Substitutions in a minibinder against a VCBS repeat-containing protein

The target is a VCBS repeat-containing protein from Bacteroidota.

Target sequence, possibly a single domain: MNKTLRLLPFFLLTIAACKAQNHEPSDFIPKGYAVFENYYGDLNNDGQEDCVVLIKKTDTANIVTNRFDQKVDRNRRGIIVLFKTAEGFRVADKNYDCFSSENEDGGVYFPPQLSVEINNEKLYLHYGHGRYGFWKYTFRFQNSNFELIGFDSSSNYGPIINKETSINFLTKKKLIKENTNENAEGGDEVFNETWGDVEIEHLIKLSDIKDFDELEMYDY

Starting binder sequence: MVDPDKLLHKLVFALAEAFRELGVDAEDALEFIDKILKDMGPNKMVEALNNGKPVKIRTKLKDGREVEIILVLKDRKVKYEVKDLTKQ

The predicted pose of the binder on its target:
């Protein structure tokens, strides 16, 4: 047995070890970030369970003292979308800093709830404020990207729906429902519906969104 | 101009911070915020803020203090000030 043949098997083991580094979702977390939450589902219709990883930056400079003398973590959050492969995962899309921190102003009483849903090969990004409403962005994998195909929002106060907005970026239609019953107590809203057309040349890419809180849906 | 739906959420955040500064617990703060929004109209409050007008809210706390909360939109954020009117 000569040394060259032994070096070749060692080289093959090194290649296998490099492939194993991309086996688990945690292998894709960039330096300076930690896993915030994982979600699983099929996003590319291949029958395999893909993974959406919410990440959080870990910069200690963003741990601050709020006006109530509490230390809060103001690190922003991001998203990595991983498609399942035969050997592990591959990155399908990413955006490291597009979400606000857990601890924005006002969140102490009513922390905003960022969540992900995967259903019917769609990625839903939901940011809820409990009894004050939500915004939801719907993405689909197409043209080698996650592209924004829908937006839904509701503004509420307690049990009362103030306004609902729905935009379909594929049909280019917008629906706004506004409550006109100033005396509503919940369930007795009277909606005025307004339909409009949406002017858009290209769908927005998940990777291009700098800050979901500043993404203007009003102008569509 | 800030997106009206997102501005409403920012406004509620500011009210929550104001009530916490006043020592109001979460359950009572929800009650106050819901009543404020219903009484003043959330669309009117948002429109005022987006037009650079302060929103002034007077309310009586459960401990008997009468307070004024003043909301303004500055740098795309809702800021607040509180005043204790009981001392006047």
């Amino acid at each position: 047995m000569n040394k060259t043949l032994r070096l070749l098997p060692f080289f093959l083991l090194t290649i296998a070890a490099c492939k194993a580094q991309n086996h688990e979702p945690s292998d894709f977390i960039p330096k300076g970030y930690a896993v915030f939450e994982n979600y699983y589902g099929d996003l590319n219709n291949d029958g395999q369970e893909d993974c959406v990883v919410l990440i959080k930056k870990t910069d200690t400079a963003n741990i601050v003292t709020n006006r109530f003398d509490q230390k809060v973590d103001r690190n922003r959050r991001g998203i990595i979308v991983l498609f399942k492969t035969a050997e592990g995962f591959r990155v399908a899309d990413k955006n490291y800093d597009c979400f606000s921190s857990e601890n924005e102003d006002g969140g102490v009483y009513f922390p905003p709830q960022l969540s992900v849903e995967i259903n019917n090969e769609k990625l839903y990004l939901h940011y809820g404020h409990g009894r004050y409403g939500f915004w939801k962005y719907t993405f689909r994998f197409q043209n080698s990207n996650f592209e924004l195909i829908g937006f839904d929002s509701s503004s509420n106060y307690g049990p009362i729906i103030n306004k609902e907005t729905s935009i379909n970026f594929l049909t280019k239609k917008k629906l706004i429902k506004e409550n006109t019953n100033e005396n509503a107590e919940g369930g007795d809203e009277v909606f005025n519906e307004t339909w409009g057309d949406v002017e858009i040349e290209h769908l927005i890419k998940l990777s291009d969104i700098k800050d979901f809180d500043e993404l203007e849906m009003y102008d569509y | 101009m800030v997106d009206p739906d997102k501005l409403l959420h920012k406004l509620v955040f500011a009210l929550a911070e104001a009530f916490r500064e006043l020592g109001v617990d979460a359950e009572d703060a929800l009650e106050f915020i819901d009543k404020i929004l219903k009484d003043m109209g959330p669309n009117k409050m948002v429109e005022a803020l987006n037009n650079g007008k302060p929103v002034k809210i007077r309310t009586k706390l459960k401990d008997g203090r009468e307070v004024e909360i003043i909301l303004v939109l500055k740098d795309r954020k809702v800021k607040y000030e509180v005043k204790d009117l009981t001392k006047q």

The structures and the effect of every substitution are computed predictions, not measurements.

The first candidate carries D5H, near the binder's N terminus, where D5 forms a hydrogen bond to target S153 and a salt bridge with target K163. The substitution is expected to reduce affinity, so the starting design remains the parent, the sequence on which each candidate is built and against which it is judged. The variant cannot be placed reliably on the target, but loss of the charge pair is a plausible cause.

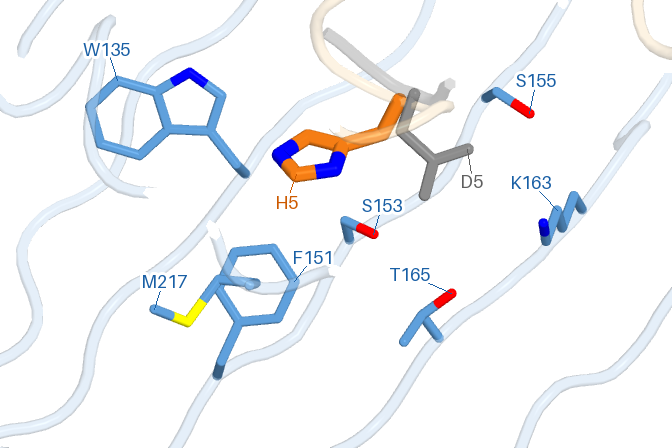
D5H beside target S153 and K163, with the old side chain in gray, the new one in orange and target residues in blue. Throughout, dashed lines are the polar contacts of just the one model drawn; the text goes by what most predictions agree on, which may be fewer bonds.

R76P replaces a binder loop arginine that forms salt bridges with target E214 and E216. Predicted affinity is essentially unchanged, and the parent stays. Proline makes no lasting contact with the target, which suggests that these salt bridges contribute little.

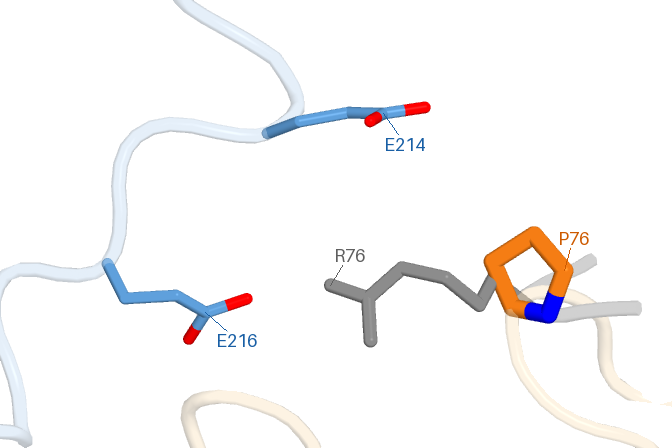
R76P with target E214 and E216.

The next candidate combines A26I and L37R in helix 2 with N43Q in helix 3. In the parent, A26 rests against target Y109, L37 lies against target Y132 and Y157, and N43 hydrogen bonds to target N162. Affinity is expected to fall, and the set is dropped. No dependable model of the complex emerges. Crowding at position 26 or a charge between the tyrosines could be responsible, but the effects cannot be separated.

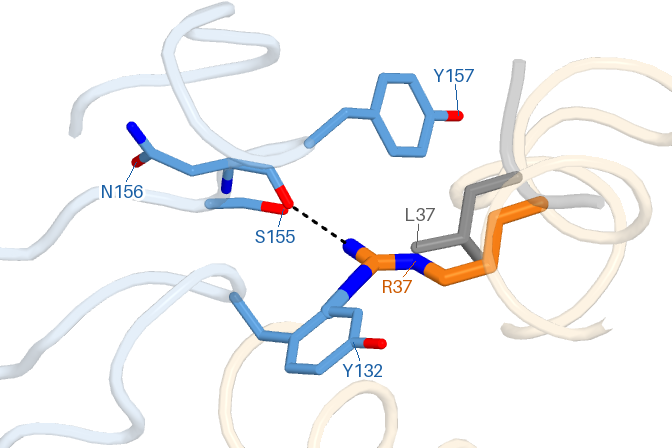
L37R near target Y132 and Y157.

E17W, L30A and P42S alter one residue in each helix. E17 touches target G106 and hydrogen bonds to its backbone, L30 contacts target F110, R131 and Y132, and P42 meets target Y157. This combination is expected to reduce affinity and is not kept. Its binding geometry is too uncertain to interpret, although the chemistry suggests a lost hydrogen bond and less nonpolar contact at position 30.

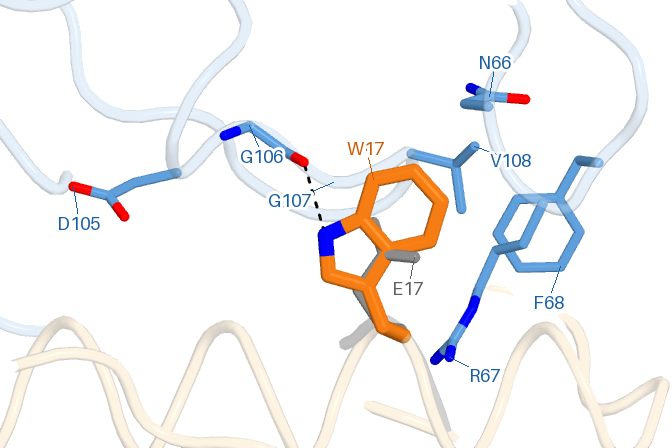
E17W near target R67, F68 and G106.

F13Y adds a hydroxyl group to a helix 1 ring that sits against target D105, G106, P112 and H129. The substitution is expected to enhance affinity, and this candidate becomes the parent. Y13 trades contact with target P112 for F110 and gains a hydrogen bond to H129. The site appears to suit a ring that also offers a polar group.

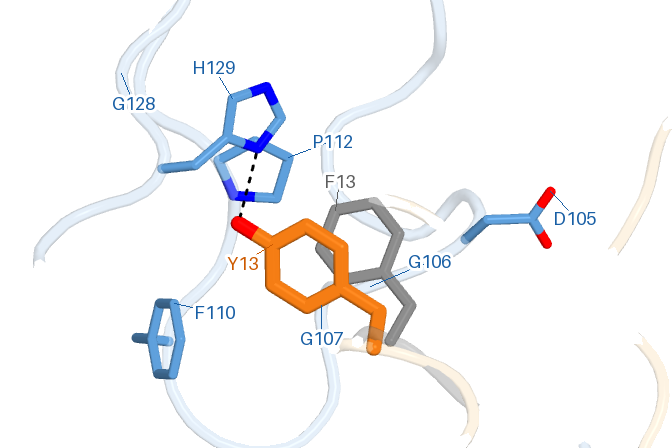
F13Y among target G106, F110, P112 and H129.

K6M changes a helix 1 lysine that lies along target W135 and hydrogen bonds to target Y137 and the backbone of F212 and L215. Reduced affinity is predicted, so K6 is retained. Methionine keeps the tryptophan contact but makes none of these bonds. It can mimic the hydrocarbon stem of lysine, so the missing ammonium group probably explains the loss.

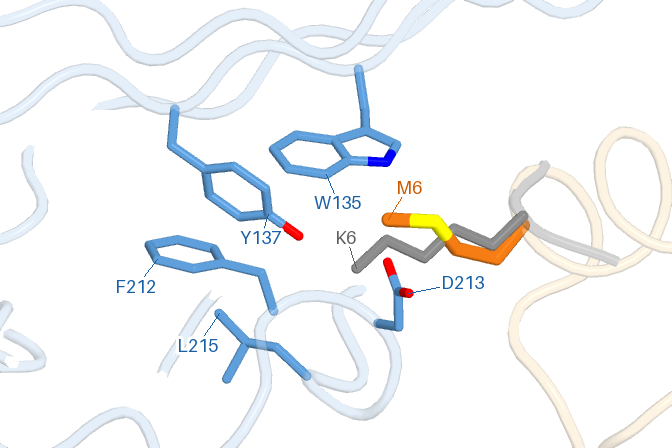
K6M with target W135, Y137, F212 and L215.

H9F is tested together with M45L and T59M. H9, in helix 1, touches target H129, Y132 and F134 and hydrogen bonds to H129 and the Y132 backbone, whereas binder M45 and T59 have no persistent target partners. Affinity is expected to stay about level, and none of the three is adopted. F9 loses the hydrogen bonds but extends its contacts to target G133 and W135, so added packing may offset the polar loss.

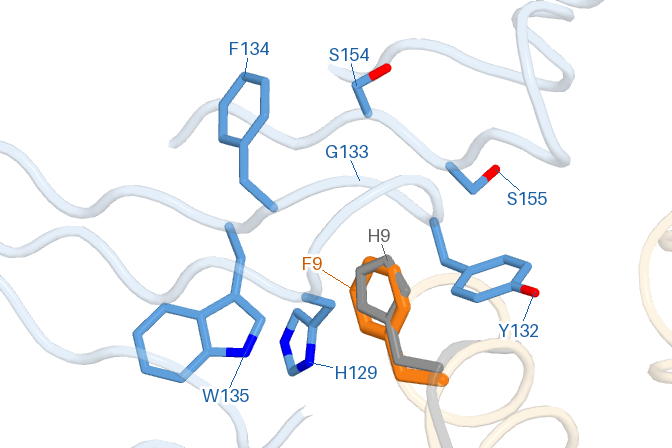
H9F among target H129, Y132, F134 and W135.

M1K replaces the binder's first residue, which leans on target Y218. No appreciable change in affinity is expected, and the parent stands. K1 only grazes target E216, and the methionine's contact with the tyrosine seems dispensable.

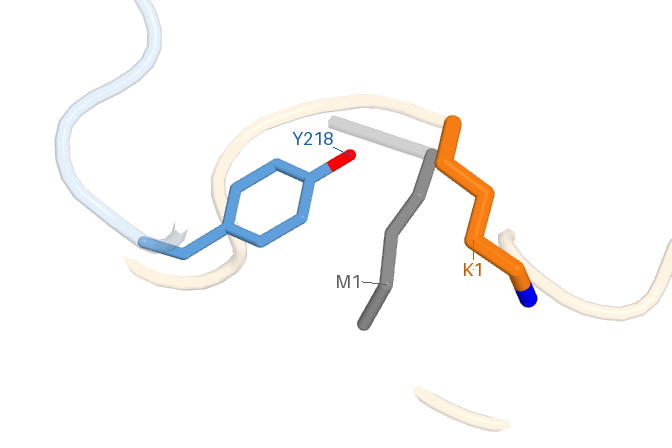
M1K with target Y218.

D5S, K6L and K10L remove three charges from the binder's N-terminal region. In this parent, D5 bonds to target S153, T165 and K163, K6 has its network around target Y137, and K10 pairs with target E214. Together they are expected to reduce affinity and are set aside. S5 keeps only the bond to target T165, L6 keeps only the contact with target W135, and L10 has no stable partner. The lost polar interactions are the likely cause, in keeping with K6M.

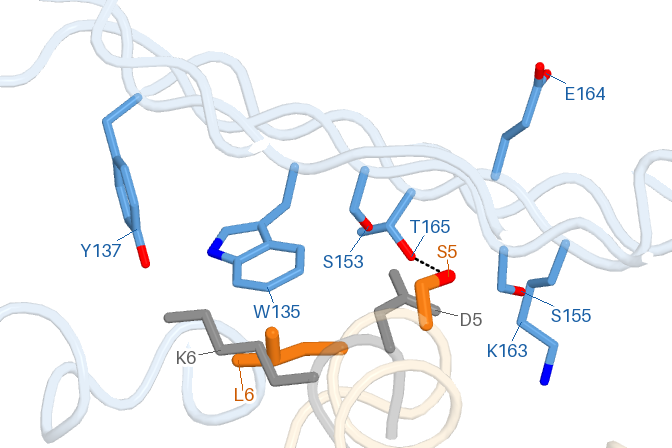
D5S and K6L near target W135, Y137, K163 and T165.

Y13H and R20A both fall in helix 1. Y13 contacts target D105, G106 and F110 and bonds to H129, while R20 lies across target F68, V108 and Y109 and bonds to Q70. The pair is expected to enhance affinity greatly, and both substitutions enter the parent. H13 preserves the bond to target H129 and reaches P112. A20 gives up target Q70 but retains the packing and a backbone hydrogen bond to Y109. Smaller side chains may fit this surface more closely, though neither substitution can be credited alone.

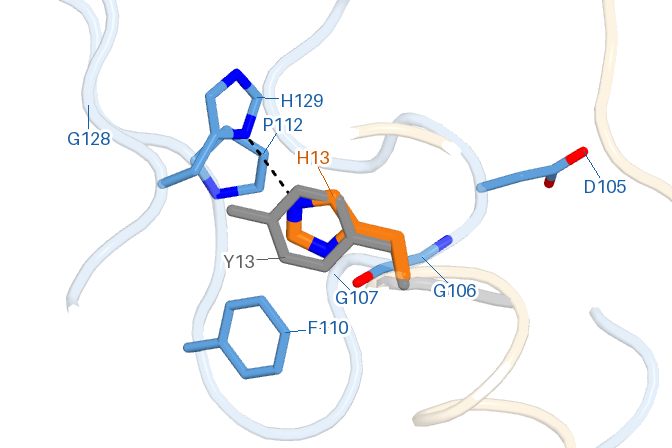
Y13H among target G106, F110, P112 and H129.

K6M is now made in the new parent, where K6 touches target W135, Y137 and D213 and holds the same hydrogen bonds as before. A large reduction in affinity is expected, and lysine stays. M6 again contacts only target W135. A loss in two backgrounds strengthens the inference that the lysine's bonds anchor this end of the helix.

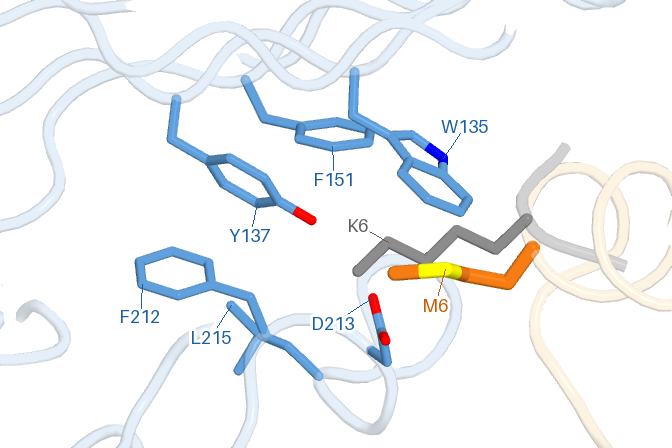
K6M with target W135, Y137, F212, D213 and L215.

K10R and V12W enlarge two helix 1 residues. Here K10 only brushes target D213 and E214, and V12 nestles against target F110 and Y132. The candidate is expected to reduce affinity sharply and is discarded. R10 bonds to the target D213 backbone and pairs with E214, while W12 meets target Y109 and bonds to Y132. These gains do not explain the outcome. Binder D5 does lose its bonds to target S153 and T165, so the added bulk may shift the helix.

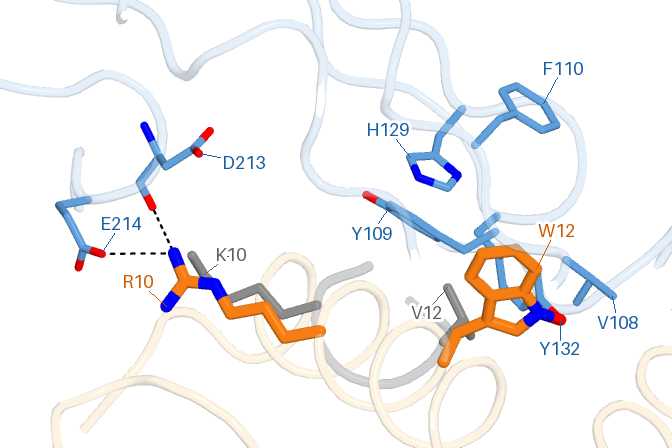
V12W and K10R near target Y109, F110, Y132, D213 and E214.

H13Q replaces the ring that lies against target G106, F110 and P112 and bonds to H129. Predicted affinity drops steeply, so H13 is kept. Of those partners, glutamine touches only G106. Polarity alone seems insufficient here, and a rigid ring probably serves both to fill the site and to aim the hydrogen bond.

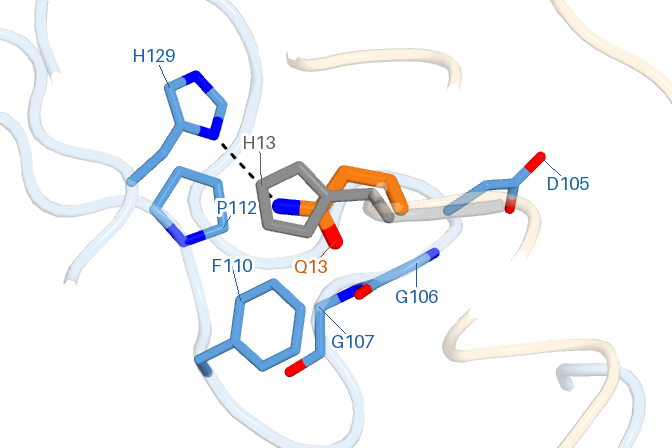
H13Q among target G106, F110, P112 and H129.

Another candidate joins E17A, D34G and R76F. E17 bonds to the target G106 backbone, D34 in helix 2 pairs with target R131 and bonds to Y132, and R76 pairs with target E214 and E216. The expected result is reduced affinity, leaving the parent in place. A17 and G34 make only glancing contacts, and F76 rests on target E214. Since R76P is tolerated in an earlier parent, positions 17 and 34 are the likelier sources of the loss, and glycine may also destabilize helix 2.

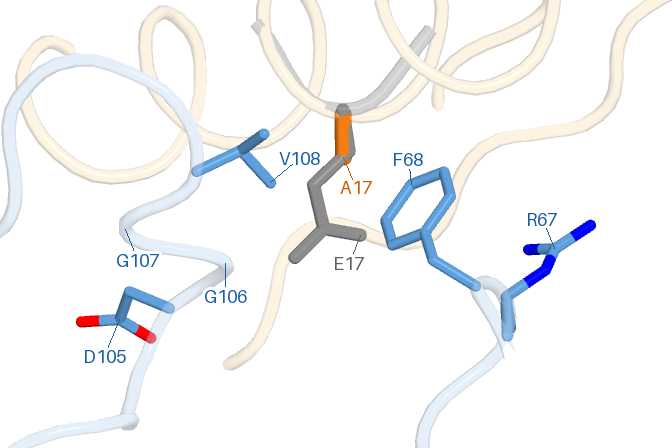
E17A near target F68, G106 and V108.

L8F in helix 1 is combined with V24I and D25S in the following loop. L8 touches target S155, V24 bonds through its backbone to target Y109, and D25 skims that same tyrosine. The set is expected to enhance affinity, and all three are carried forward. F8 reaches target Y132 as well as S155, and neighboring binder H9 gains packing with target Y132 and W135 and a hydrogen bond to W135. The contacts at positions 24 and 25 are unchanged, which points to F8 without isolating its effect.

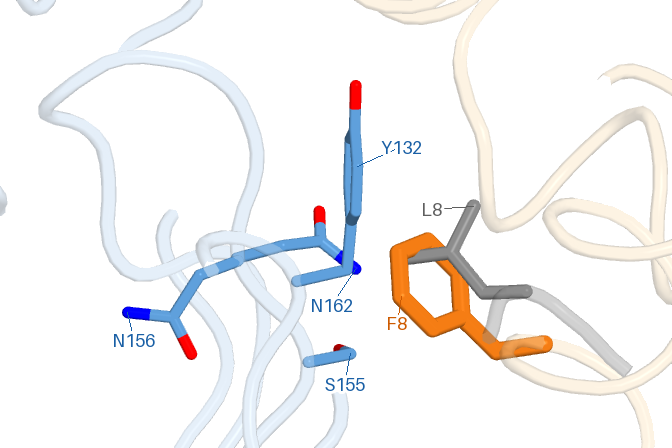
L8F beside target Y132 and S155.

E21D shortens an acidic side chain in helix 1 that makes only slight contact with target R67. Affinity is expected to remain about the same, and E21 is retained. D21 forms a salt bridge with the arginine, but such a pair may gain little over the interactions that each charge already has with water.

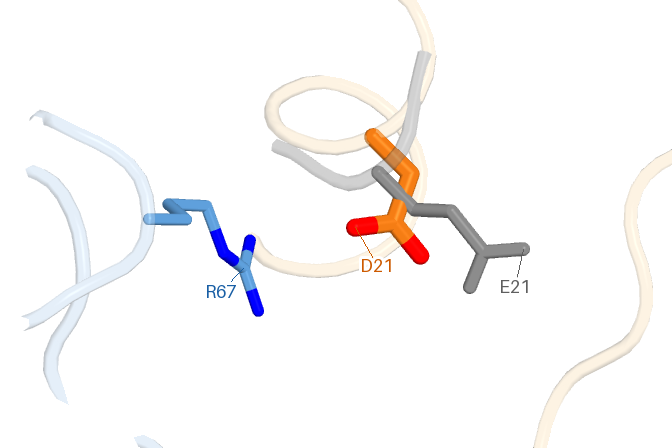
E21D with target R67.

K10E reverses the charge of a residue that, in this parent, bonds to the target D213 backbone and pairs with E214. It is expected to reduce affinity and is rejected. E10 has no lasting target contact, probably because a carboxylate cannot donate the hydrogen bond and is repelled by this acidic stretch.

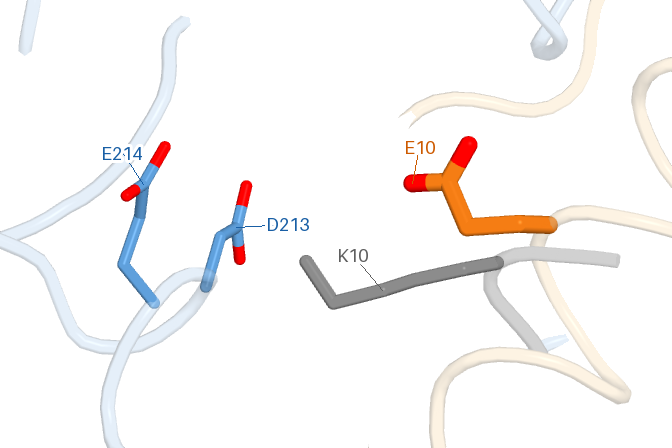
K10E with target D213 and E214.

H9F, H13Y and P42A are made together. H9 now bonds to target W135 and the backbone of Y132 and S154, H13 bonds to target H129 and the G106 backbone, and P42 rests against target Y157 and N162. Lower affinity is predicted, and the parent is unchanged. F9 packs without hydrogen bonds, Y13 keeps the bond to target H129 but loses the one to G106, and A42 scarcely reaches its partners. The result is consistent with a preference for histidine at position 13, although any of the three may contribute.

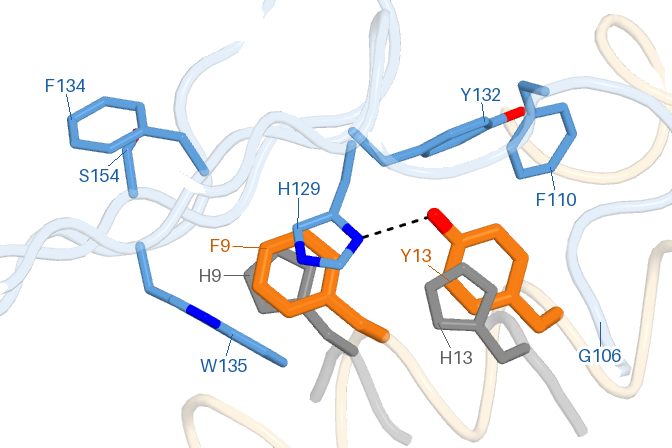
H9F and H13Y among target G106, F110, H129, Y132 and W135.

The best design in the series carries L8F, F13H, R20A, V24I and D25S relative to the start, and its predicted affinity is much higher.

Final binder sequence: MVDPDKLFHKLVHALAEAFAELGISAEDALEFIDKILKDMGPNKMVEALNNGKPVKIRTKLKDGREVEIILVLKDRKVKYEVKDLTKQ

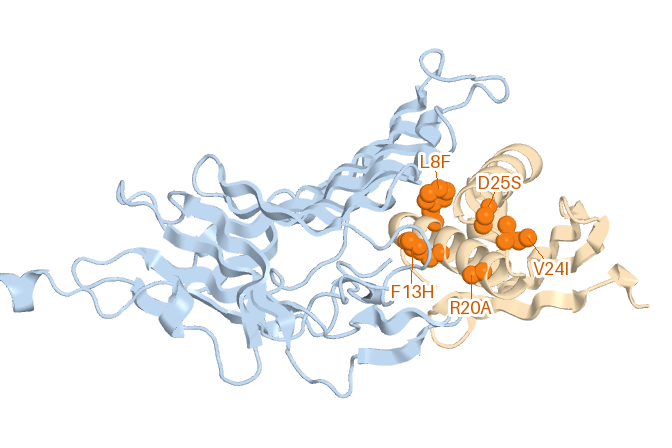
The final complex, with the target in pale blue, the binder in pale orange and side chains that differ from the start as orange spheres.

The predictions favor a binder whose first helix combines close packing with well-placed hydrogen bonds. The clearest preferences are lysine at position 6, reaching past target W135 to Y137 and the backbone of F212 and L215, and a hydrogen-bonding ring at position 13 beside target H129, with histidine in the best designs. Aspartate at position 5 suits target K163, and lysine at position 10 suits target E214. Phenylalanine at position 8, histidine at 9 and alanine at 20 fit the modelled interface, but are tested only in combinations. In helix 2, binder A26, A29, L30, I33 and L37 cover an aromatic surface formed by target Y109, F110, Y132 and Y157, while binder D34 pairs with target R131.

The predictions disfavor a nonpolar residue at position 6, histidine at 5, glutamate at 10 and glutamine at 13. With less certainty, they also argue against great bulk at position 12 and against trimming or adding charge to the contact face of helix 2. Positions 1, 21 and 76 tolerate the single substitutions tried, so salt bridges at 21 and 76 appear to matter less than the interactions of K6 and H13.